# A nanobody against a YlxP-like protein

The target is a YlxP-like protein from the Terrabacteria group: MVVGIAEIRLLLPGPRSLKEKRRILRSLVDRIRVRYHVAVAEVGDQNLWNRATVGVACVSNEAAHAHQILGHVLHFVESNGEVEVDRVEVRLA

The starting nanobody, numbered sequentially along its chain: QVQLVETGGGLVQAGGSLRLSCAASGNISSNYITGWFRQAPGKQRELVAAISSKGTELYADSVKGRFTISRDNTKGSVYLQMNSLKPEDTAVYYCAAFDVDYFDSDGLYWGRGTQVTVSS

Predicted starting complex, target first:
Amino acid sequence: MVVGIAEIRLLLPGPRSLKEKRRILRSLVDRIRVRYHVAVAEVGDQNLWNRATVGVACVSNEAAHAHQILGHVLHFVESNGEVEVDRVEVRLA
Amino acid sequence: QVQLVETGGGLVQAGGSLRLSCAASGNISSNYITGWFRQAPGKQRELVAAISSKGTELYADSVKGRFTISRDNTKGSVYLQMNSLKPEDTAVYYCAAFDVDYFDSDGLYWGRGTQVTVSS
């Protein structure tokens, strides 16, 4: 059993309040969860309206498959027009 | 259909450098995430580095600061610069491409692999 873990650091250029940011992040997180069936949540920068950190975890039999799932999530996030990916950390547990 | 071919493997002393190249045939589009995996004997294939279609770079913790992934969008080629090599880096290195339109294993393409051996 392999657990794939990604930490995605985002920049949000549009929001001017935490309320606006949280709307964007809730939508993004919910869509990731539904589409990819992964564990996902905002895990950092909660008090900043122009940044967010999203954590993602998945389970697989194989390391390559875990990385493939995380790669699809990254692509989905990069396609969101309301966020920009700043940095990604990926590891296996 | 995509074919991936790795070059640049070989034997090198610890502390040395190698540069791996991955050439793609069959017109890789911006719909692929590309990267490098490696497999040592008796171990599972593990991610080394990947680069997304928008240029986001991913590295395994074990290679951070030593390896650099890059891509030539004109040629569709992907490179791995490996510096400060250690015996623990000894493995077969595979180029991989992830088709972002396919969610399952059918969207994952592998090269044949190139051997990297780091002697102490």
């Amino acid at each position: 059993m392999v657990v794939g873990i990604a930490e995605i650091r985002l920049l949000l250029p549009g929001p001017r309040s935490l309320k606006e940011k949280r709307r964007i992040l809730r939508s993004l997180v919910d869509r990731i969860r539904v589409r990819y069936h992964v564990a996902v949540a905002e895990v950092g920068d909660q008090n900043l309206w122009n940044r967010a950190t999203v954590g993602v975890a998945c389970v697989s039999n194989e390391a390559a498959h875990a990385h493939q799932i995380l790669g699809h999530v990254l692509h989905f996030v990069e396609s969101n027009g309301e966020v920009e990916v700043d940095r990604v950390e990926v590891r296996l547990a | 259909q995509v074919q991936l071919v790795e070059t640049g493997g070989g034997l090198v002393q610890a502390g040395g450098s190698l540069r791996l190249s991955c050439a793609a045939s069959g017109n890789i589009s911006s719909n692929y995430i590309t990267g490098w995996f490696r497999q040592a004997p008796g171990k599972q294939r593990e991610l080394v580095a990947a680069i997304s279609s928008k240029g986001t770079e991913l590295y395994a913790d074990s290679v951070k600061g030593r390896f650099t992934i890059s891509r030539d969008n004109t040629k569709g080629s992907v490179y791995l610069q490996m510096n400060s090599l250690k015996p623990e880096d000894t493995a077969v290195y595979y180029c991989a491409a992830f088709d972002v339109d396919y969610f399952d294993s059918d969207g994952l393409y592998w090269g044949r692999g190139t051997q990297v051996t780091v002697s102490s």

All structures and binding effects described here are inferred by computation, not observed in experiments.

## CDR2 and CDR3 at the target surface

The first variant is Leu58→Met/Ser105→Arg. In the binder's CDR2, Leu58 rests against target Leu74, Val88 and Val90, while Ser105 in CDR3 only grazes target Gln68. Computed binding goes up, and this variant becomes the parent sequence. Met58 keeps the same hydrophobic partners. Arg105 forms hydrogen bonds to target Asn61 and His65 and a salt bridge with Glu62, a plausible source of gain, although the two replacements are not separated here.

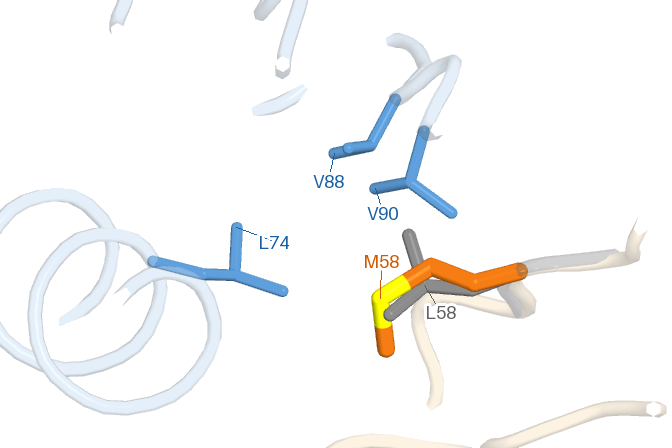
Leu58→Met beside target Leu74, Val88 and Val90, with the old side chain gray, the new one orange and target residues blue. These views use one predicted model apiece and draw its polar contacts as dashes; the description keeps to bonds found in a majority of the models.

In Thr56→Ile/Gly107→Pro, the binder's threonine lies against target Leu74 and Val88 and hydrogen-bonds to Glu78, while the glycine hardly reaches Gln68. The predicted effect is negative. Ile56 touches target Val85 and Val88 but has no hydroxyl for Glu78, and contacts along CDR3 shift, perhaps because proline constrains the loop. Either could contribute.

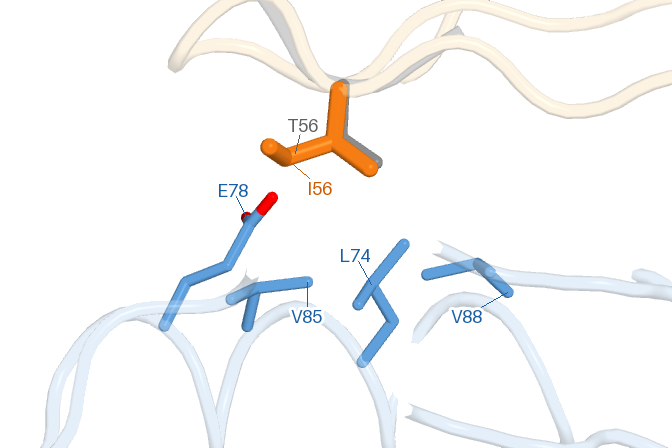
Thr56→Ile with target Leu74, Glu78, Val85 and Val88.

Ser52→Phe/Lys54→Arg alters two CDR2 residues that meet target Glu78, the serine through a hydrogen bond and the lysine by lying against it. Computed binding stays about level, so the parent sequence is kept. Phe52 covers target Gly71, Leu74 and His75, and Arg54 hydrogen-bonds with Glu78. These gains may offset the missing serine bond.

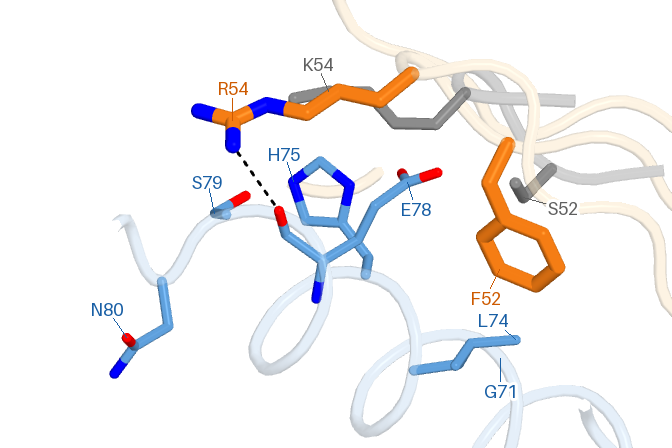
Ser52→Phe/Lys54→Arg near target Gly71, Leu74, His75 and Glu78.

Ser53→Glu concerns a CDR2 residue in marginal contact with target His75. The predicted effect is neutral, and the replacement is not retained. Glutamate remains just as peripheral, apparently finding no partner for its charge.

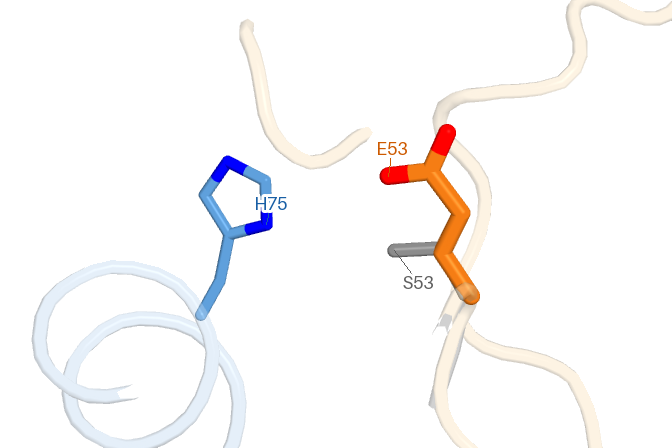
Ser53→Glu beside target His75.

Ser52→Asp/Phe98→Met replaces the serine bonded to target Glu78 and a CDR3 ring that lies over target Gln68, Gly71 and His72. Computed binding goes down sharply. The complex cannot be modelled reliably, so no new contacts can be assigned. Repulsion between Asp52 and the target's Glu78 is a reasonable suspicion, but Met98 may share responsibility.

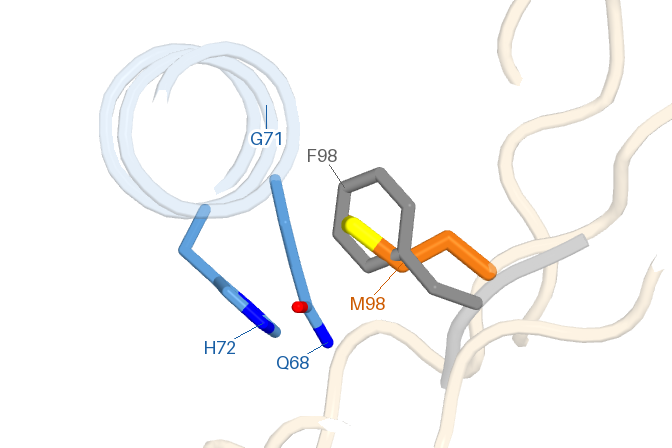
Phe98→Met with target Gln68, Gly71 and His72.

Val100→Tyr/Arg105→His falls entirely within CDR3. The valine touches target His75 and bonds through its backbone to His72, while the arginine engages Asn61, Glu62 and His65. Here the predicted effect is negative. Tyr100 keeps only the His75 contact, and His105 merely brushes Gln68. Shorter and mostly uncharged, histidine probably cannot sustain the arginine's polar network.

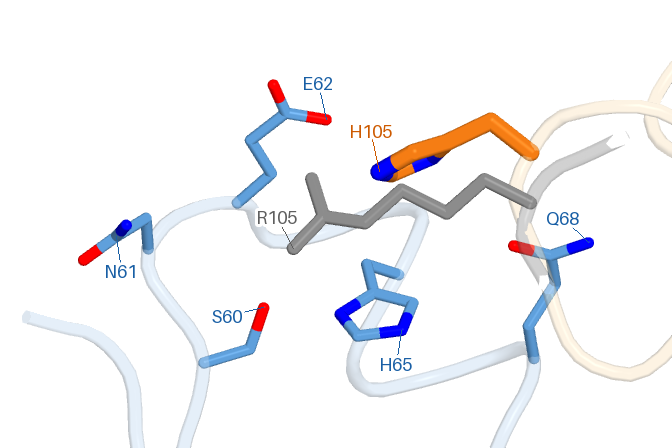
Arg105→His near target Asn61, Glu62, His65 and Gln68.

## The target's strand and neighboring helices

Tyr59→Arg/Leu108→Met changes two loosely engaged binder residues, the CDR2 tyrosine near target Val90 and the CDR3 leucine near Ala64 and Gln68. Computed binding goes up by a large margin, making this the parent sequence. Arg59 forms backbone-to-backbone hydrogen bonds with target Val88 and Val90, Met108 settles against Gln68, and binder Met58 now reaches target Leu70. Since the new bonds involve the main chain, arginine may help indirectly, by letting CDR2 align with the target's strand.

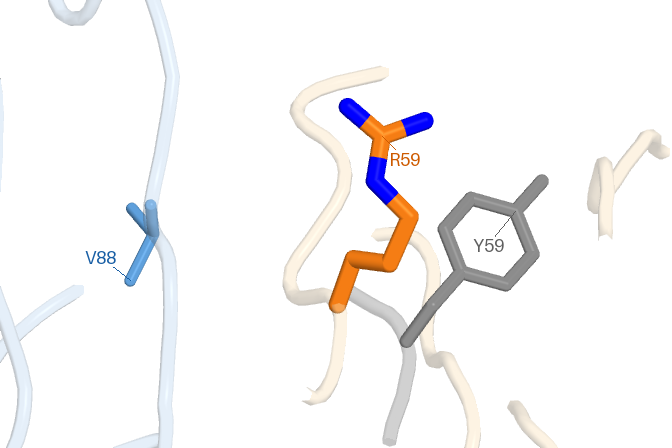
Tyr59→Arg beside target Val88.

Phe103→Gln/Gly107→Leu removes a CDR3 ring set against target Tyr36 and His72, along with the glycine at the fringe of Gln68. Computed binding is essentially unchanged, and the parent sequence stands. Gln103 holds both contacts, while Leu107 finds no lasting partner. Position 103 therefore seems not to require an aromatic ring.

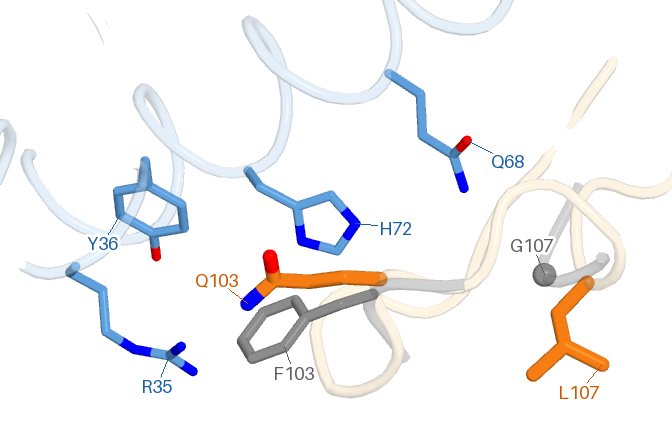
Phe103→Gln/Gly107→Leu with target Arg35, Tyr36, Gln68 and His72.

Arg59→Tyr/Phe103→Met replaces the binder residue paired with the target's strand and the ring against target Tyr36 and His72. The predicted effect is negative. Met103 preserves the ring's contacts, but Tyr59 loses both backbone bonds, and binder Met58 slips away from target Leu70 and Gly71. Disturbed strand pairing is the likelier cause.

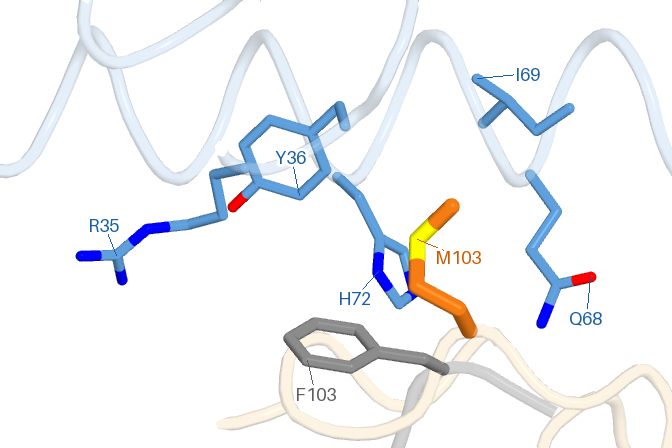
Phe103→Met near target Arg35, Tyr36 and His72.

Val100→Ile/Arg105→Lys makes two conservative replacements, where the binder's valine meets target His72 and His75 and its arginine meets Asn61, Glu62 and His65. Computed binding goes down. Ile100 touches His75 without the backbone bond to His72. Lys105 keeps the Glu62 salt bridge but neither hydrogen bond to Asn61 or His65, suggesting that arginine's branched group of donors offers more than charge alone.

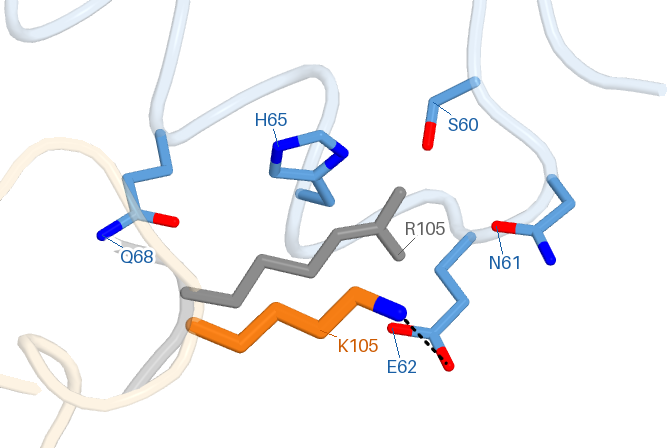
Arg105→Lys with target Asn61, Glu62 and His65.

In Ile33→Arg/Phe103→Tyr, the CDR1 isoleucine sits over target Gly71, and the phenylalanine against Tyr36 and His72. This pair has a negative predicted effect. Arg33 adds hydrogen bonds to target His67 and Gln68, and Tyr103 keeps the ring's partners, while binder Phe98 leaves target Gly71. The contacts do not clearly explain the decline, though confining a charge over this glycine may be costly.

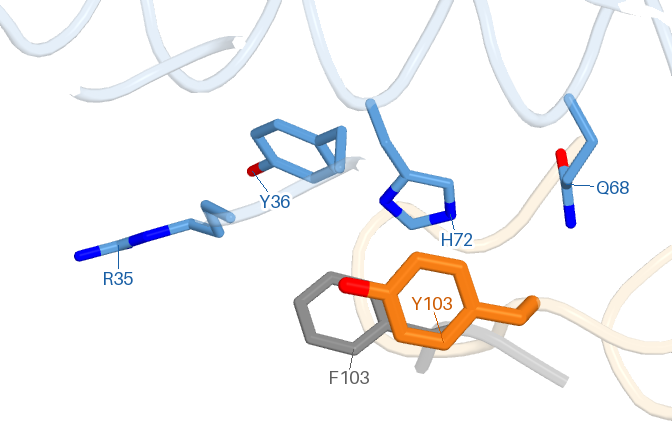
Phe103→Tyr near target Arg35, Tyr36 and His72.

Met58→Leu alone restores the original CDR2 residue, where methionine now spans target Leu70, Gly71, Leu74 and Val88. Computed binding goes down. Leucine reaches only Leu74 and Val88. The longer, unbranched methionine appears to fill this hydrophobic patch between helix and strand more completely.

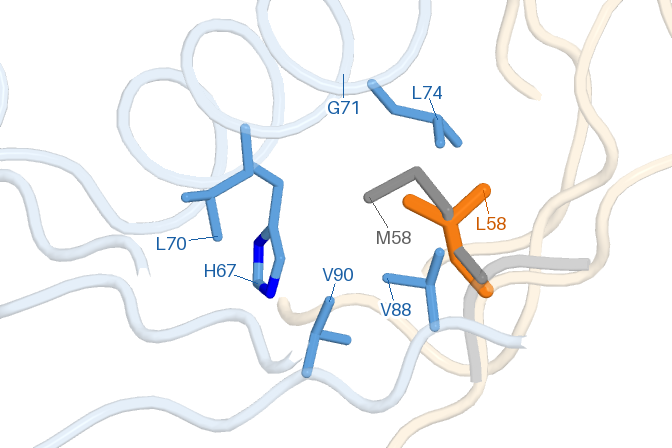
Met58→Leu among target Leu70, Gly71, Leu74 and Val88.

## CDR3 and the CDR2 backbone

Asp104→Leu changes a binder residue whose backbone hydrogen-bonds to target Gln68. No appreciable effect is predicted, and the aspartate stays. Leucine makes the same bond, as expected of an interaction that does not use the side chain.

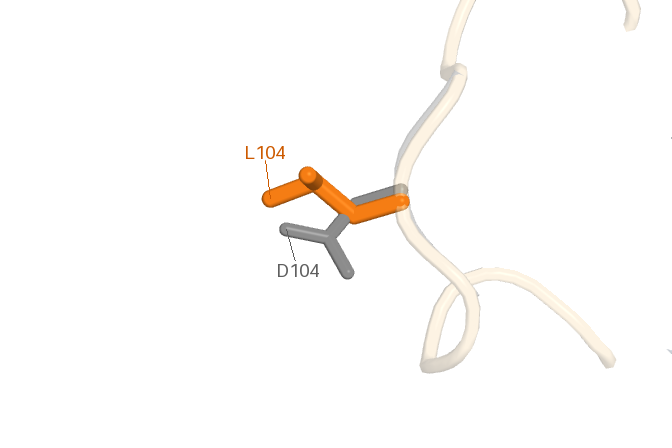
Asp104→Leu, with no target residue near enough to be drawn.

Val100→Tyr/Met108→Thr replaces the binder's valine at target His72 and His75 and its methionine against Gln68. The predicted effect is negative. Tyr100 again keeps only His75, Thr108 hydrogen-bonds to Gln68, and binder Ile33 and Phe98 both lose touch with target Gly71. A bulky tyrosine may displace its neighbors, but it is never tested alone.

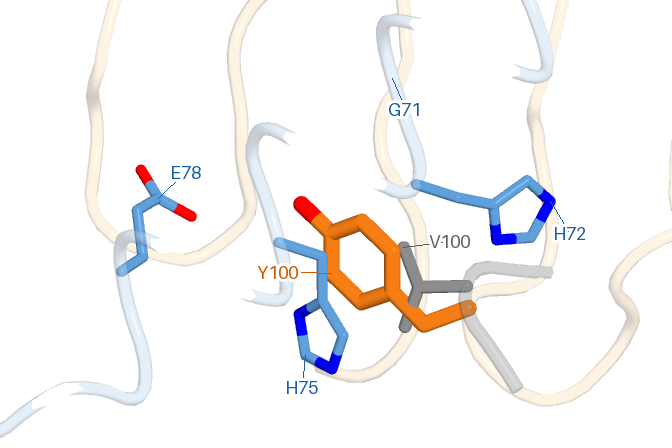
Val100→Tyr near target Gly71, His72 and His75.

Arg59→Tyr/Tyr102→His combines a replacement at the strand pairing with one at a CDR3 tyrosine that skims target Gln68 and His72. Computed binding goes down. His102 gains a backbone bond to His72, but Tyr59 again gives up the pairing with target Val88 and Val90, and binder Met58 loses Leu70 and Gly71. The same pattern with a different companion replacement strengthens the case for Arg59.

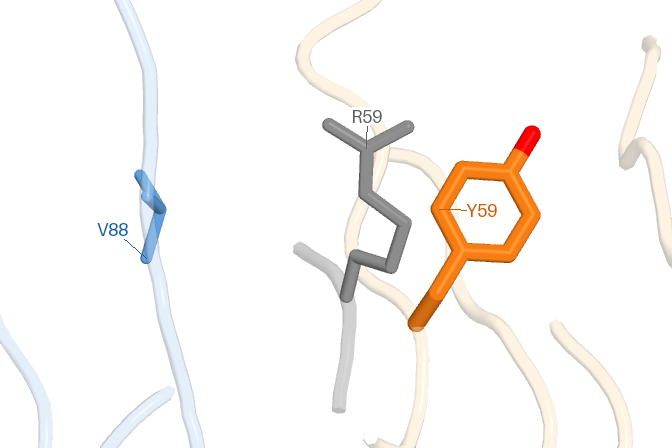
Arg59→Tyr beside target Val88.

Phe103→Glu puts an acid in place of the binder's ring at target Tyr36 and His72. The predicted effect is positive, and the variant becomes the parent sequence. Glu103 remains against His72 and forms a salt bridge with target Arg35. Charge pairing probably explains the gain, since the similarly sized but neutral glutamine brought none in its paired variant.

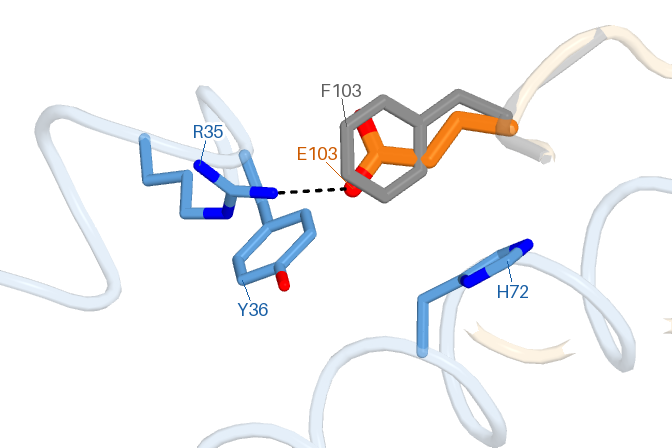
Phe103→Glu with target Arg35, Tyr36 and His72.

Glu57→Phe/Glu103→Asp replaces two binder glutamates, one paired through its backbone with target Val88, the other engaging Arg35 and His72. Computed binding goes down. Phe57 preserves the backbone bond, whereas Asp103 loses the salt bridge and scarcely meets His72. One methylene shorter, aspartate seems unable to reach Arg35, although a cost from Phe57 cannot be excluded.

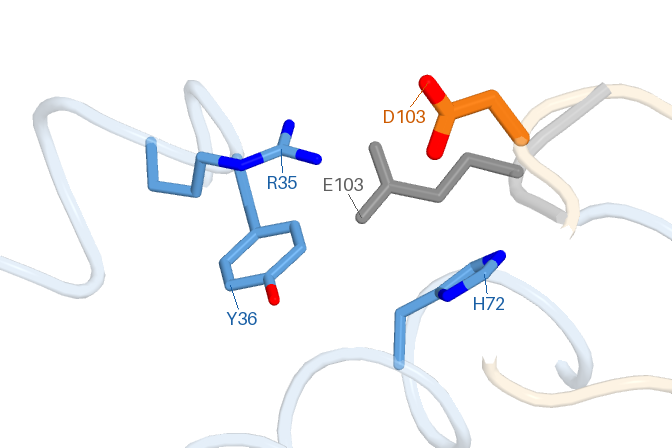
Glu103→Asp near target Arg35, Tyr36 and His72.

Phe98→Ile/Val100→Asn alters the binder's ring over target Gln68, Gly71 and His72 and its valine at His72 and His75. The predicted effect is positive, and both replacements are carried forward. Ile98 keeps Gln68 and His72, and Asn100 keeps His75. Binder Glu103 gains a hydrogen bond to target Tyr36, and the backbone of framework Leu47 gains one to target His67. A smaller residue at 98 may let the binder seat differently, though neither replacement is isolated. Asn100 lacks the backbone bond to His72, so losing that bond cannot by itself explain the earlier declines with tyrosine or isoleucine there.

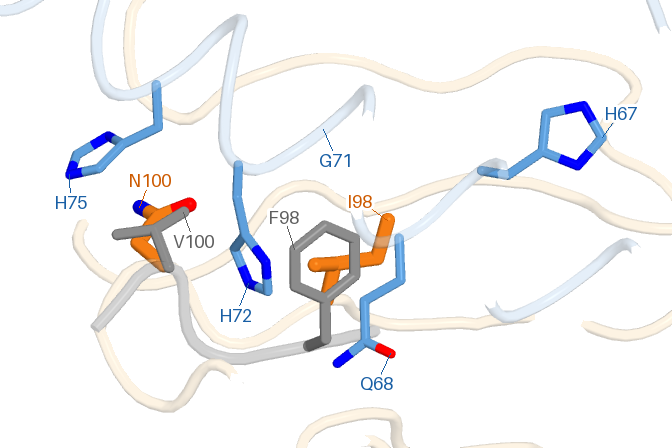
Phe98→Ile/Val100→Asn with target Gln68, Gly71, His72 and His75.

## What the target favors

This last variant is the best overall, with a confidently modelled interface and computed binding far above that of the starting nanobody. Its sequence is: QVQLVETGGGLVQAGGSLRLSCAASGNISSNYITGWFRQAPGKQRELVAAISSKGTEMRADSVKGRFTISRDNTKGSVYLQMNSLKPEDTAVYYCAAIDNDYEDRDGMYWGRGTQVTVSS

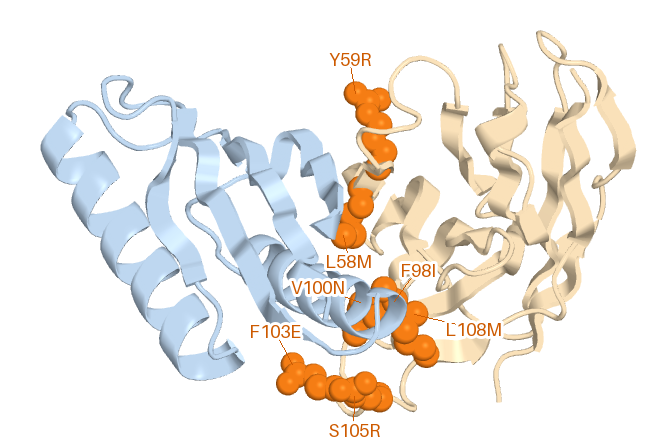
The final complex, with the target pale blue, the binder pale orange and side chains that differ from the start as orange spheres.

Along the target's strand, the predictions favor backbone pairing by binder residues 57 and 59 with Val88 and Val90, best supported by arginine at 59. Beside them, position 58 suits a long, flexible methionine that reaches target Leu70, Gly71 and Leu74. Small hydroxyl side chains at binder positions 52 and 56 serve target Glu78.

In CDR3, the predictions favor charges with sufficient reach: glutamate at 103 for target Arg35 and Tyr36, and arginine at 105 for Asn61, Glu62 and His65. Ile98, Asn100 and Met108 cover the helix bearing target Gln68, His72 and His75, though each is supported only as part of a pair. Binder positions 53 and 104 appear tolerant.

The predictions disfavor leucine at binder position 58. On the evidence of paired replacements, they also argue against an acid at 52, isoleucine at 56, arginine at 33, tyrosine at 59 or 100, aspartate at 103, and lysine or histidine at 105.